Biochemist: The target is a DegV family protein from unclassified Chloroflexota: MVKIVTDSVSDIPPEVASELDITVIPLNVHFGTETYRDGIDLSRTEFYEKLQSSSVLPKTSSAPPALFAEVFGQLAETTGEIFAVFLSHKFSTTWEVARQGIELMKSKCRVEVIDSTLAAMGQGLLVIEMARLASSGASLDRLKNDVAGVISRIQVRATLDTLKYLAMGGRAYRQGTGVPSISPEDKSYPGYQRW

The starting minibinder is: MYKLKIIKLPIRVTLKDPDSDDDDDDIVYDFTILLPYIDSLDSSYISTVLLAIENVEKILEELAELTGFKVEIEFEIEDEDGVIVKRKIKN

In silico complex, binder last:
């Protein structure tokens, strides 16, 4: 009924994606001029080898708008409703590019594009729960209405916020003295004890 | 059955005062990012690690701009078997 679409950052196991009829669109991984499709063209071993040896750090990019239009168009042959959940806009333009893909579609289909505000395992859990609702017969309008609540329940401060939070909570010190410039007594560590 | 595992990303940020030649004046921040993943795919968590690395680069740029200091970042990627990758970046 409602078809579920997400990107490869969701880290959903392929067997779960197949079982729940989730369509996964790969992001591109760039090592300089070399481009790989996430989850398709690189093994874990190859990724680490390239990360260690490459003169440049890798970058990600969204799939092009034409790929979104193609994927949505193919799904639109069997459904009138698509619920698409993508990684946080703070990491990628993917959800904006997906909207450009909708503008390129020739078929009449409702496509709802959701900025999950999540990534990785948090995004994956959101997508899986929404896919289970869809497979049990939930409409697109119901999924739209429920998604914010599901995000709230998954509320792990997302990967970006976690990075900033851990950076603020780390120790700082002047090299050579060994004495941290941030200490428990200094209280410059904002609100950390208030989980 | 799926196994929940954690990738550790230890990070060291060094701020170097351009007006000092003494490494003892460097300011160092140490922290570790924990990246949970499900060990069910050969390629799982690659995109998560990539996003973390891109965010580290963004932190470097923001700190350099805010402080006027030279910024160096060292990071490692560590799984259950030990250190896999060790890299250094600087502005």
């Amino acid at each position: 009924m409602v078809k579920i679409v997400t990107d490869s950052v969701s880290d959903i196991p392929p067997e779960v994606a197949s079982e729940l009829d989730i369509t996964v669109i790969p992001l591109n991984v760039h090592f300089g001029t070399e481009t790989y499709r996430d989850g398709i063209d690189l093994s874990r071993t190859e990724f680490y080898e390239k990360l260690q040896s490459s003169s440049v750090l890798p970058k990600t990019s969204s799939a092009p708008p034409a790929l979104f239009a193609e994927v949505f168009g193919q799904l639109a042959e069997t459904t009138g409703e698509i619920f698409a959940v993508f990684l946080s806009h703070k990491f990628s333009t993917t959800w904006e590019v997906a909207r450009q893909g909708i503008e390129l579609m020739k078929s009449k289909c409702r496509v709802e594009v959701i900025d999950s505000t999540l990534a990785a395992m948090g995004q994956g859990l959101l997508v899986i729960e929404m896919a289970r609702l869809a497979s049990s017969g939930a409409s697109l309008d119901r999924l739209k209405n429920d998604v914010a609540g599901v995000i709230s329940r998954i509320q792990v401060r997302a990967t970006l916020d976690t990075l900033k939070y851990l950076a603020m909570g780390g120790r700082a010190y002047r090299q050579g003295t060994g004495v941290p410039s941030i200490s428990p007594e200094d209280k410059s560590y904002p609100g950390y004890q208030r989980w | 059955m799926y196994k929940l595992k954690i990738i550790k990303l230890p990070i060291r940020v060094t701020l170097k005062d351009p007006d000092s030649d003494d490494d003892d004046d460097d300011i160092v921040y140490d922290f570790t990012i924990l990246l949970p993943y499900i060990d069910s795919l050969d390629s799982s968590y690659i995109s998560t690690v990539l996003l973390a690395i891109e965010n580290v680069e963004k932190i470097l740029e923001e700190l350099a701009e805010l402080t006027g200091f030279k910024v160096e970042i060292e990071f490692e990627i560590e799984d259950e078997d030990g250190v896999i990758v060790k890299r250094k970046i600087k502005n």

Structural biologist: Every structure and outcome here reflects a computed view of the interface rather than a laboratory measurement.

Biochemist: What does F31I/D39Q/V49Y do to the binder's affinity?

Structural biologist: It lowers predicted affinity, so the start remains the parent. Originally, binder F31 and V49 rest against target L166 and F47, while binder D39 forms a salt bridge with target R44. The candidate cannot be placed reliably, and no single edit can be blamed.

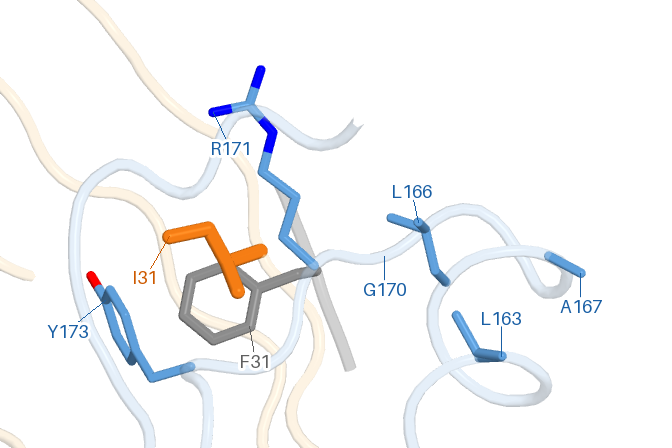
F31I near target L166, R171 and Y173, with the old side chain gray, the new one orange and target residues blue. Throughout, dashed lines are the polar contacts of just the one model drawn; a bond that most other predictions lack is treated as absent in the text.

Biochemist: Does Y45S make it a weaker binder?

Structural biologist: Not weaker, just about equivalent in the prediction, so the parent stays. Binder loop residue Y45 packs against and hydrogen-bonds to target R44 and Y48, whereas serine hardly reaches the target. The ring seems dispensable.

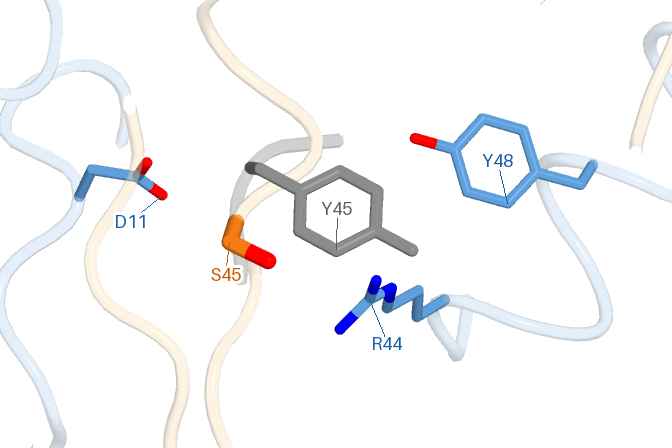
Y45S beside target D11, R44 and Y48.

Biochemist: Is Y2Q/D42L/K86I stronger or weaker than the parent?

Structural biologist: Far weaker, as modelled, and it is dropped. In the parent, Y2 lies against target P13, E15 and V16, while the binder's D42 and K86 backbones bond to target R44 and Q52. No trustworthy pose shows what replaces these contacts.

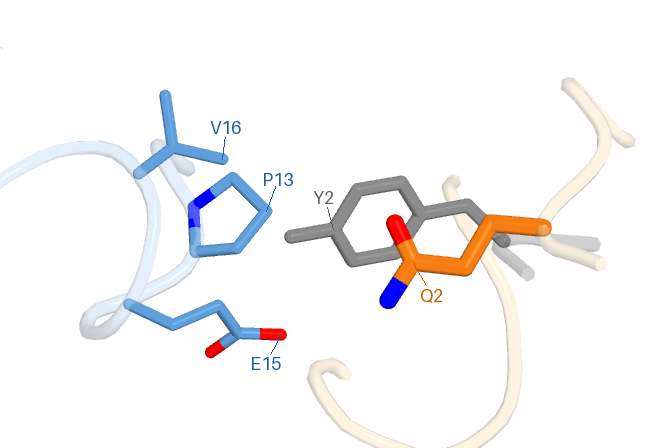
Y2Q laid onto the parent's pose, near target P13, E15 and V16.

Biochemist: Your verdict on K86L: tighter, looser or the same?

Structural biologist: Much looser by prediction, so lysine stays. This binder strand residue bonds to target Q52 through its backbone, which leucine could also do. With the candidate's placement uncertain, the contacts don't explain the loss.

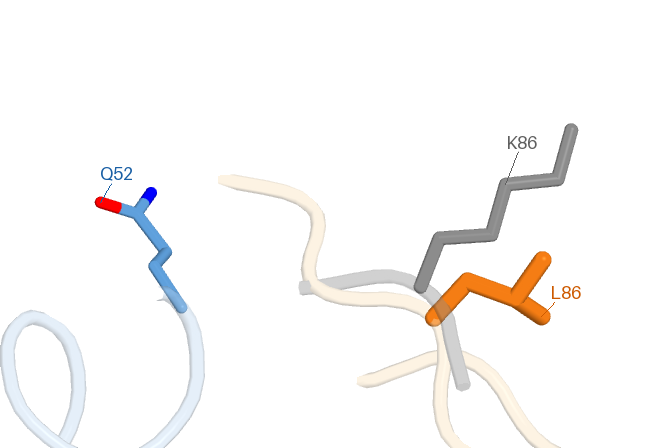
K86L beside target Q52.

Biochemist: What does I89V do to affinity?

Structural biologist: It raises predicted affinity greatly, giving a new parent. In the binder's last strand, isoleucine packs against target L57, which the shorter valine only grazes. The binder shifts, with its S44 bonding to target D11 and its Y45 meeting target F47. Trimming the side chain may allow better seating.

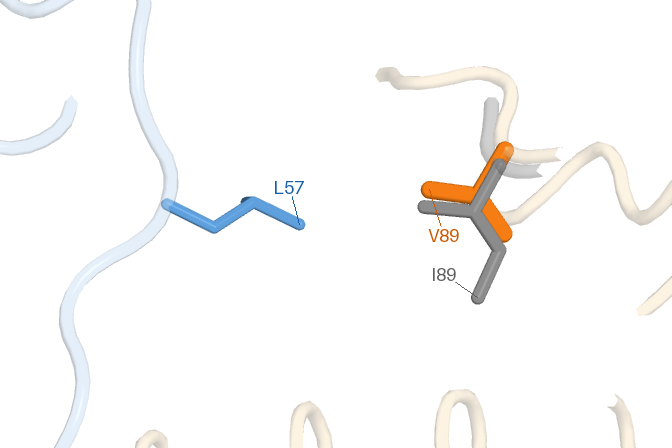
I89V near target L57, with the old binder laid onto the new pose.

Biochemist: I wonder whether L34E/I38F/Y45S weakens binding.

Structural biologist: Yes, it is predicted to, and the parent stands. Binder strand residue 38 extends its reach from target M121 to neighbours including P13 and I128. However, binder positions 34 and 45 lose packing, the pose moves, and the salt bridge to target R44 breaks. Extra contact in one place may cost contact elsewhere.

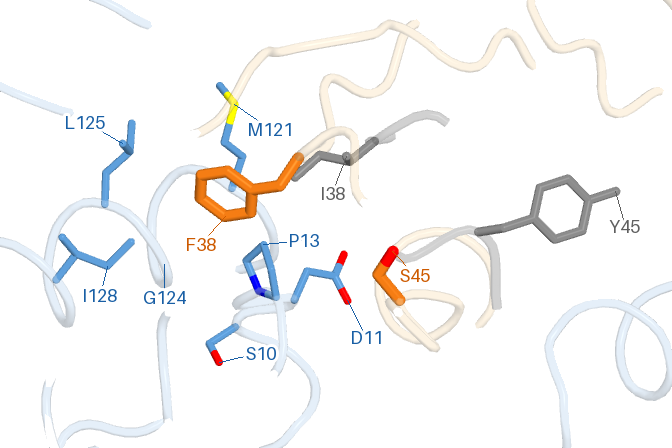
I38F and Y45S among target D11, P13, M121 and I128.

Biochemist: Which describes I27E/N55M/V85F better, stronger or weaker?

Structural biologist: Stronger in the prediction, and all three carry forward. On the binder's helix, M55 packs against target F91, which asparagine only brushes. Binder strand residue F85 spans target L51 and L57, where valine reaches just the former. Binder position 27 makes no lasting contact either way. Better hydrophobic coverage plausibly helps, though the pose also shifts and no edit is isolated.

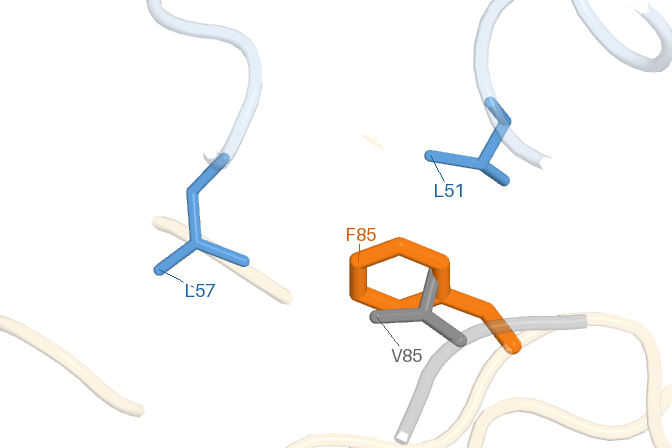
V85F beside target L51 and L57.

Biochemist: Tighter, looser or the same for E27Q/T32S/L66T?

Structural biologist: About the same, as computed, so the parent is unchanged. Binder strand positions 27 and 32 have no consistent target partner before or after, and helix position 66 only skims the surface, which may explain the indifference.

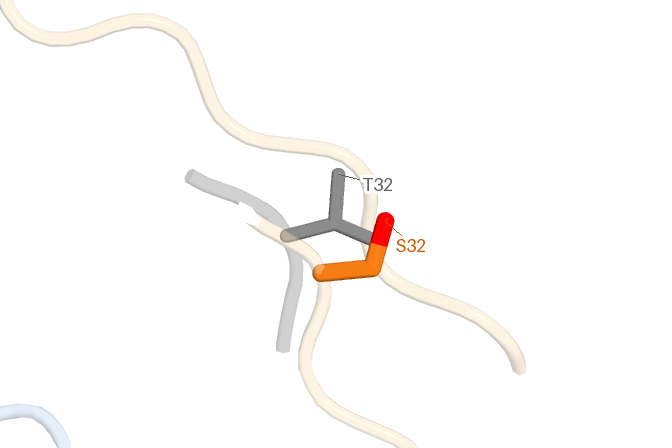
T32S, with no target residue close enough to draw.

Biochemist: How does L41Q/I53A/E62A affect affinity?

Structural biologist: Predicted affinity falls sharply, and the candidate is set aside. Binder loop residue 41 loses target P14 as the pose moves. On the helix, A53 still meets target L57 and P58, but with less hydrophobic surface, and binder position 62 loses only a faint contact. Reduced packing is a possible cause.

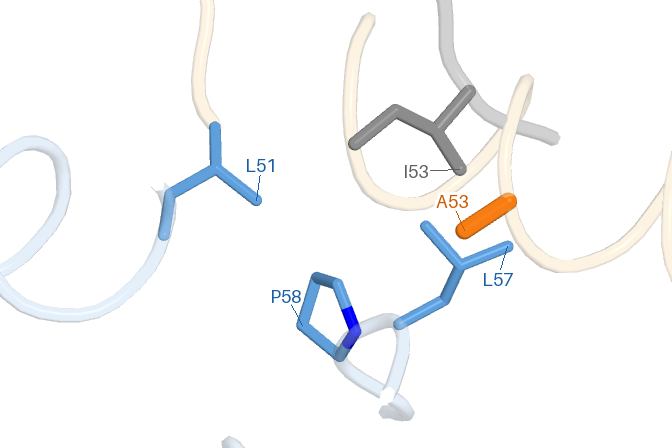
I53A near target L51, L57 and P58.

Biochemist: Would L41N/Y45S/L51I make a weaker binder?

Structural biologist: Not weaker; it is predicted to be stronger, and becomes the parent. Binder helix residue I51 keeps leucine's contacts with target F91 and A119 and adds V9. In the binder's loop, N41 retains target P14, S45 trades packing against target R44 for a hydrogen bond to Y48, and the binder's D42 and S44 backbones bond to target R44. Helix fit and loop bonding may both contribute.

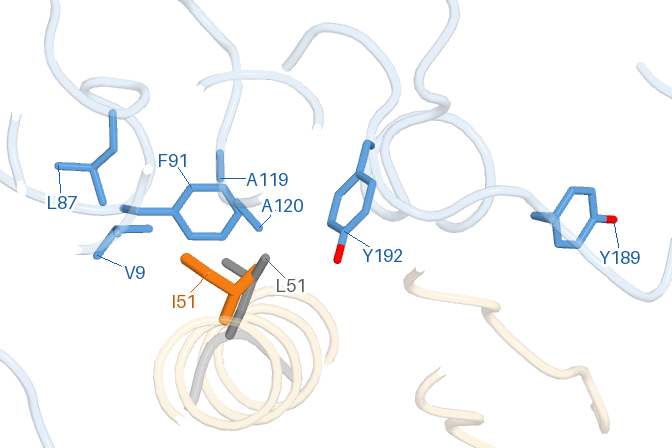
L51I among target V9, L87, F91 and A119.

Biochemist: Is E54L stronger or weaker than that parent?

Structural biologist: Far weaker, the prediction says, so glutamate stays. Either side chain at this helix position packs against target F91, but the binder loop loses hydrogen bonds to target R44 and Y48. The damage may be indirect, since the local contact doesn't explain it.

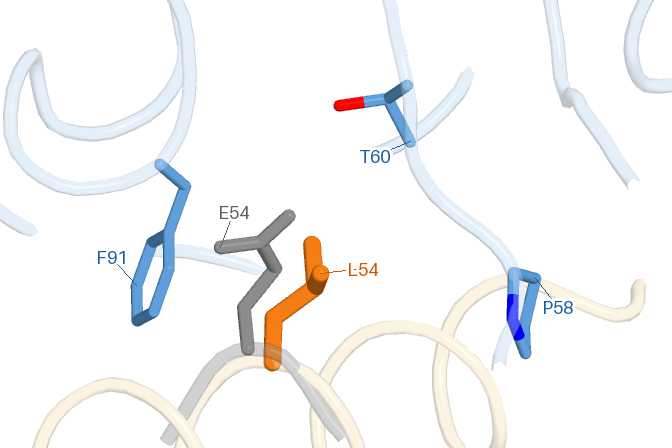
E54L near target P58, T60 and F91.

Biochemist: What is the verdict on F85Y?

Structural biologist: Looser, as modelled, and it is not kept. Both rings lie against target L51 and L57. Tyrosine's hydroxyl may be poorly accommodated beside those hydrophobic side chains.

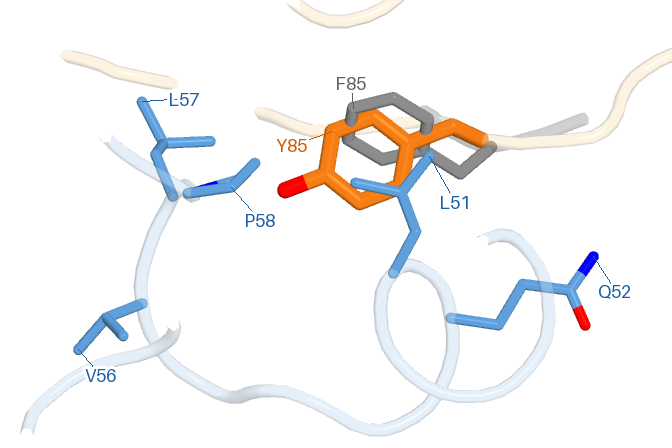
F85Y beside target L51, Q52 and L57.

Biochemist: What happens to affinity with T32N/S44L/I51L?

Structural biologist: Expected affinity drops steeply, so the parent holds. In this parent, binder T32 pairs its backbone with target K187 and Y189; asparagine loses that pairing. The backbone bond from binder position 44 switches from target R44 to Y48, and binder position 51 exchanges target V9 for A120. The pose shifts too, leaving the causes entangled.

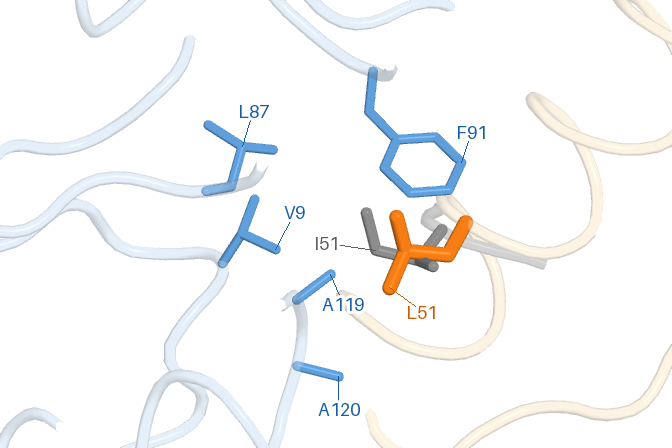
I51L among target V9, F91, A119 and A120.

Biochemist: Can you tell me whether L34P/I46T/R87K weakens binding?

Structural biologist: Yes, greatly in the prediction, and it is discarded. Binder L34 pairs its backbone with target Y189 and G191; proline, which lacks an amide hydrogen, does not. Binder helix position 46 loses target L42. Binder K87 rests against target L57, giving up arginine's bonds to the target's L51 and S54 backbones. Any of these could matter.

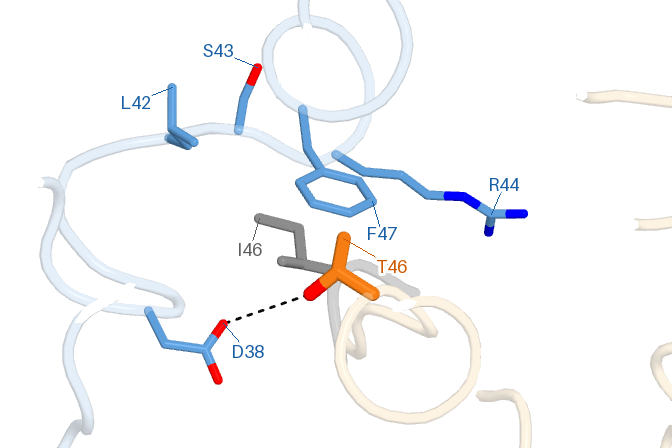
I46T near target L42, R44 and F47.

Biochemist: Stronger or weaker with L35K/S45N/E54R?

Structural biologist: Much weaker, as computed, leaving the parent in place. Binder strand residue L35 packs against target G191 and Y192, and lysine loses both. Binder N45 keeps the bond to target Y48 and adds packing, while binder R54 still meets target F91. Lost strand packing or the charge reversal could be responsible.

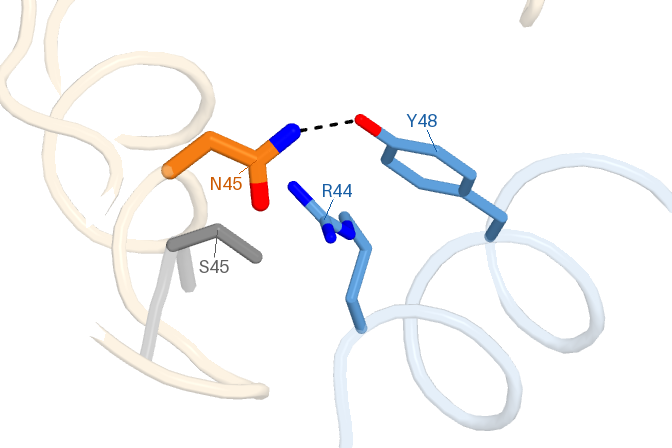
S45N beside target R44 and Y48.

Biochemist: And L34I: tighter, looser or the same?

Structural biologist: Looser by prediction, so leucine remains. The binder's backbone pairing with target Y189 and G191 disappears. Branching closer to the backbone may disturb the strand's fit, despite the similar size and chemistry.

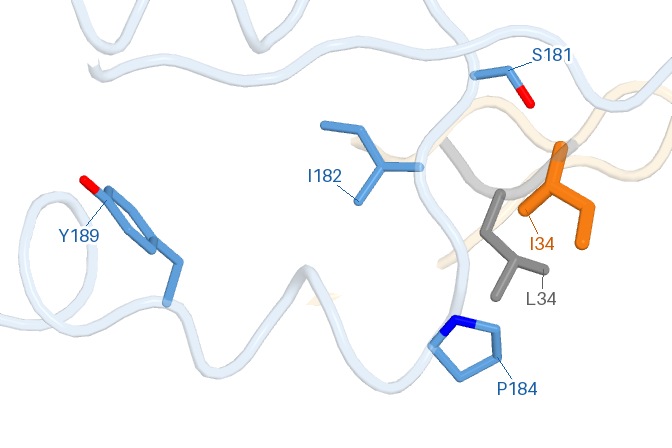
L34I near target I182, P184 and Y189.

Biochemist: What does Y37F/S44A/I51L do to affinity?

Structural biologist: It lowers predicted affinity greatly and is not adopted. Binder strand position 37 makes only glancing contact with either ring. Binder position 51 again loses target V9, and the backbone bond from binder position 44 moves from target R44 to Y48. The repeated pattern suggests that binder S44, I51 or both matter.

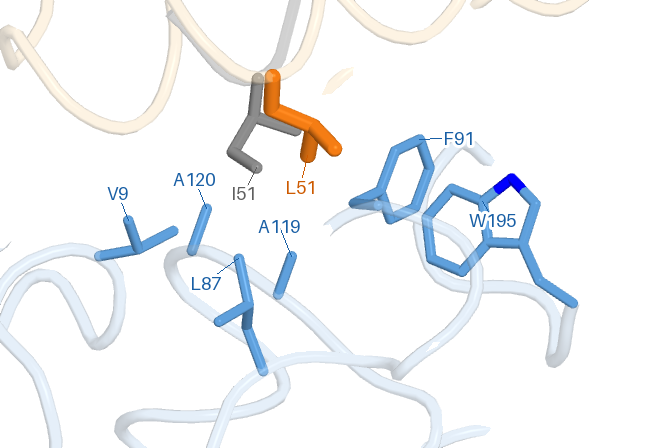
I51L among target V9, F91, A119 and W195.

Biochemist: Which design is best overall?

Structural biologist: The one carrying I27E/L41N/Y45S/L51I/N55M/V85F/I89V, with a confidently modelled interface and far better predicted binding than the start: MYKLKIIKLPIRVTLKDPDSDDDDDDEVYDFTILLPYIDSNDSSSISTVLIAIEMVEKILEELAELTGFKVEIEFEIEDEDGVIFKRKVKN

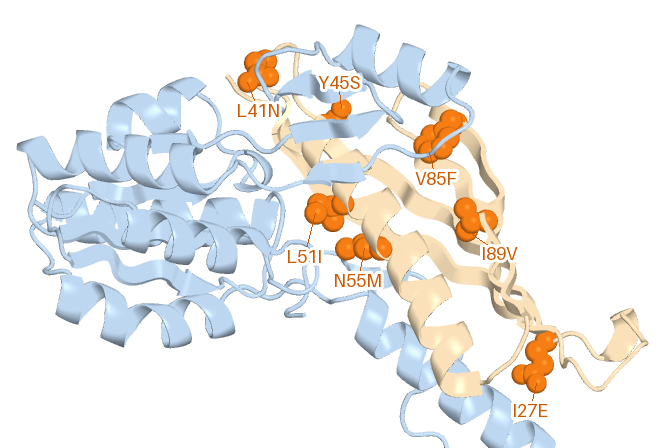
The final complex, with the target pale blue, the binder pale orange and side chains that differ from the start as orange spheres.

Biochemist: What does this target want from a binder?

Structural biologist: The predictions favor a largely hydrophobic helix face, with binder I46 and L50 against target F47, binder I51 and M55 around target F91, and binder I53 against target L57 and P58. In the binder's last strand, they prefer phenylalanine to tyrosine at 85 and valine to isoleucine at 89, the only gain traced to a single edit.

They also favor polar anchors: binder T32 and L34 pairing with the target backbone, acidic binder D39 facing target R44, and a loop with small polar residues bonding to target R44 and Y48.

On the binder, the predictions argue against leucine at 54 or 86, isoleucine at 34, and combinations that undo the strand pairing or loop bonds. Added hydrophobicity appears useful only where it fits and leaves those anchors intact.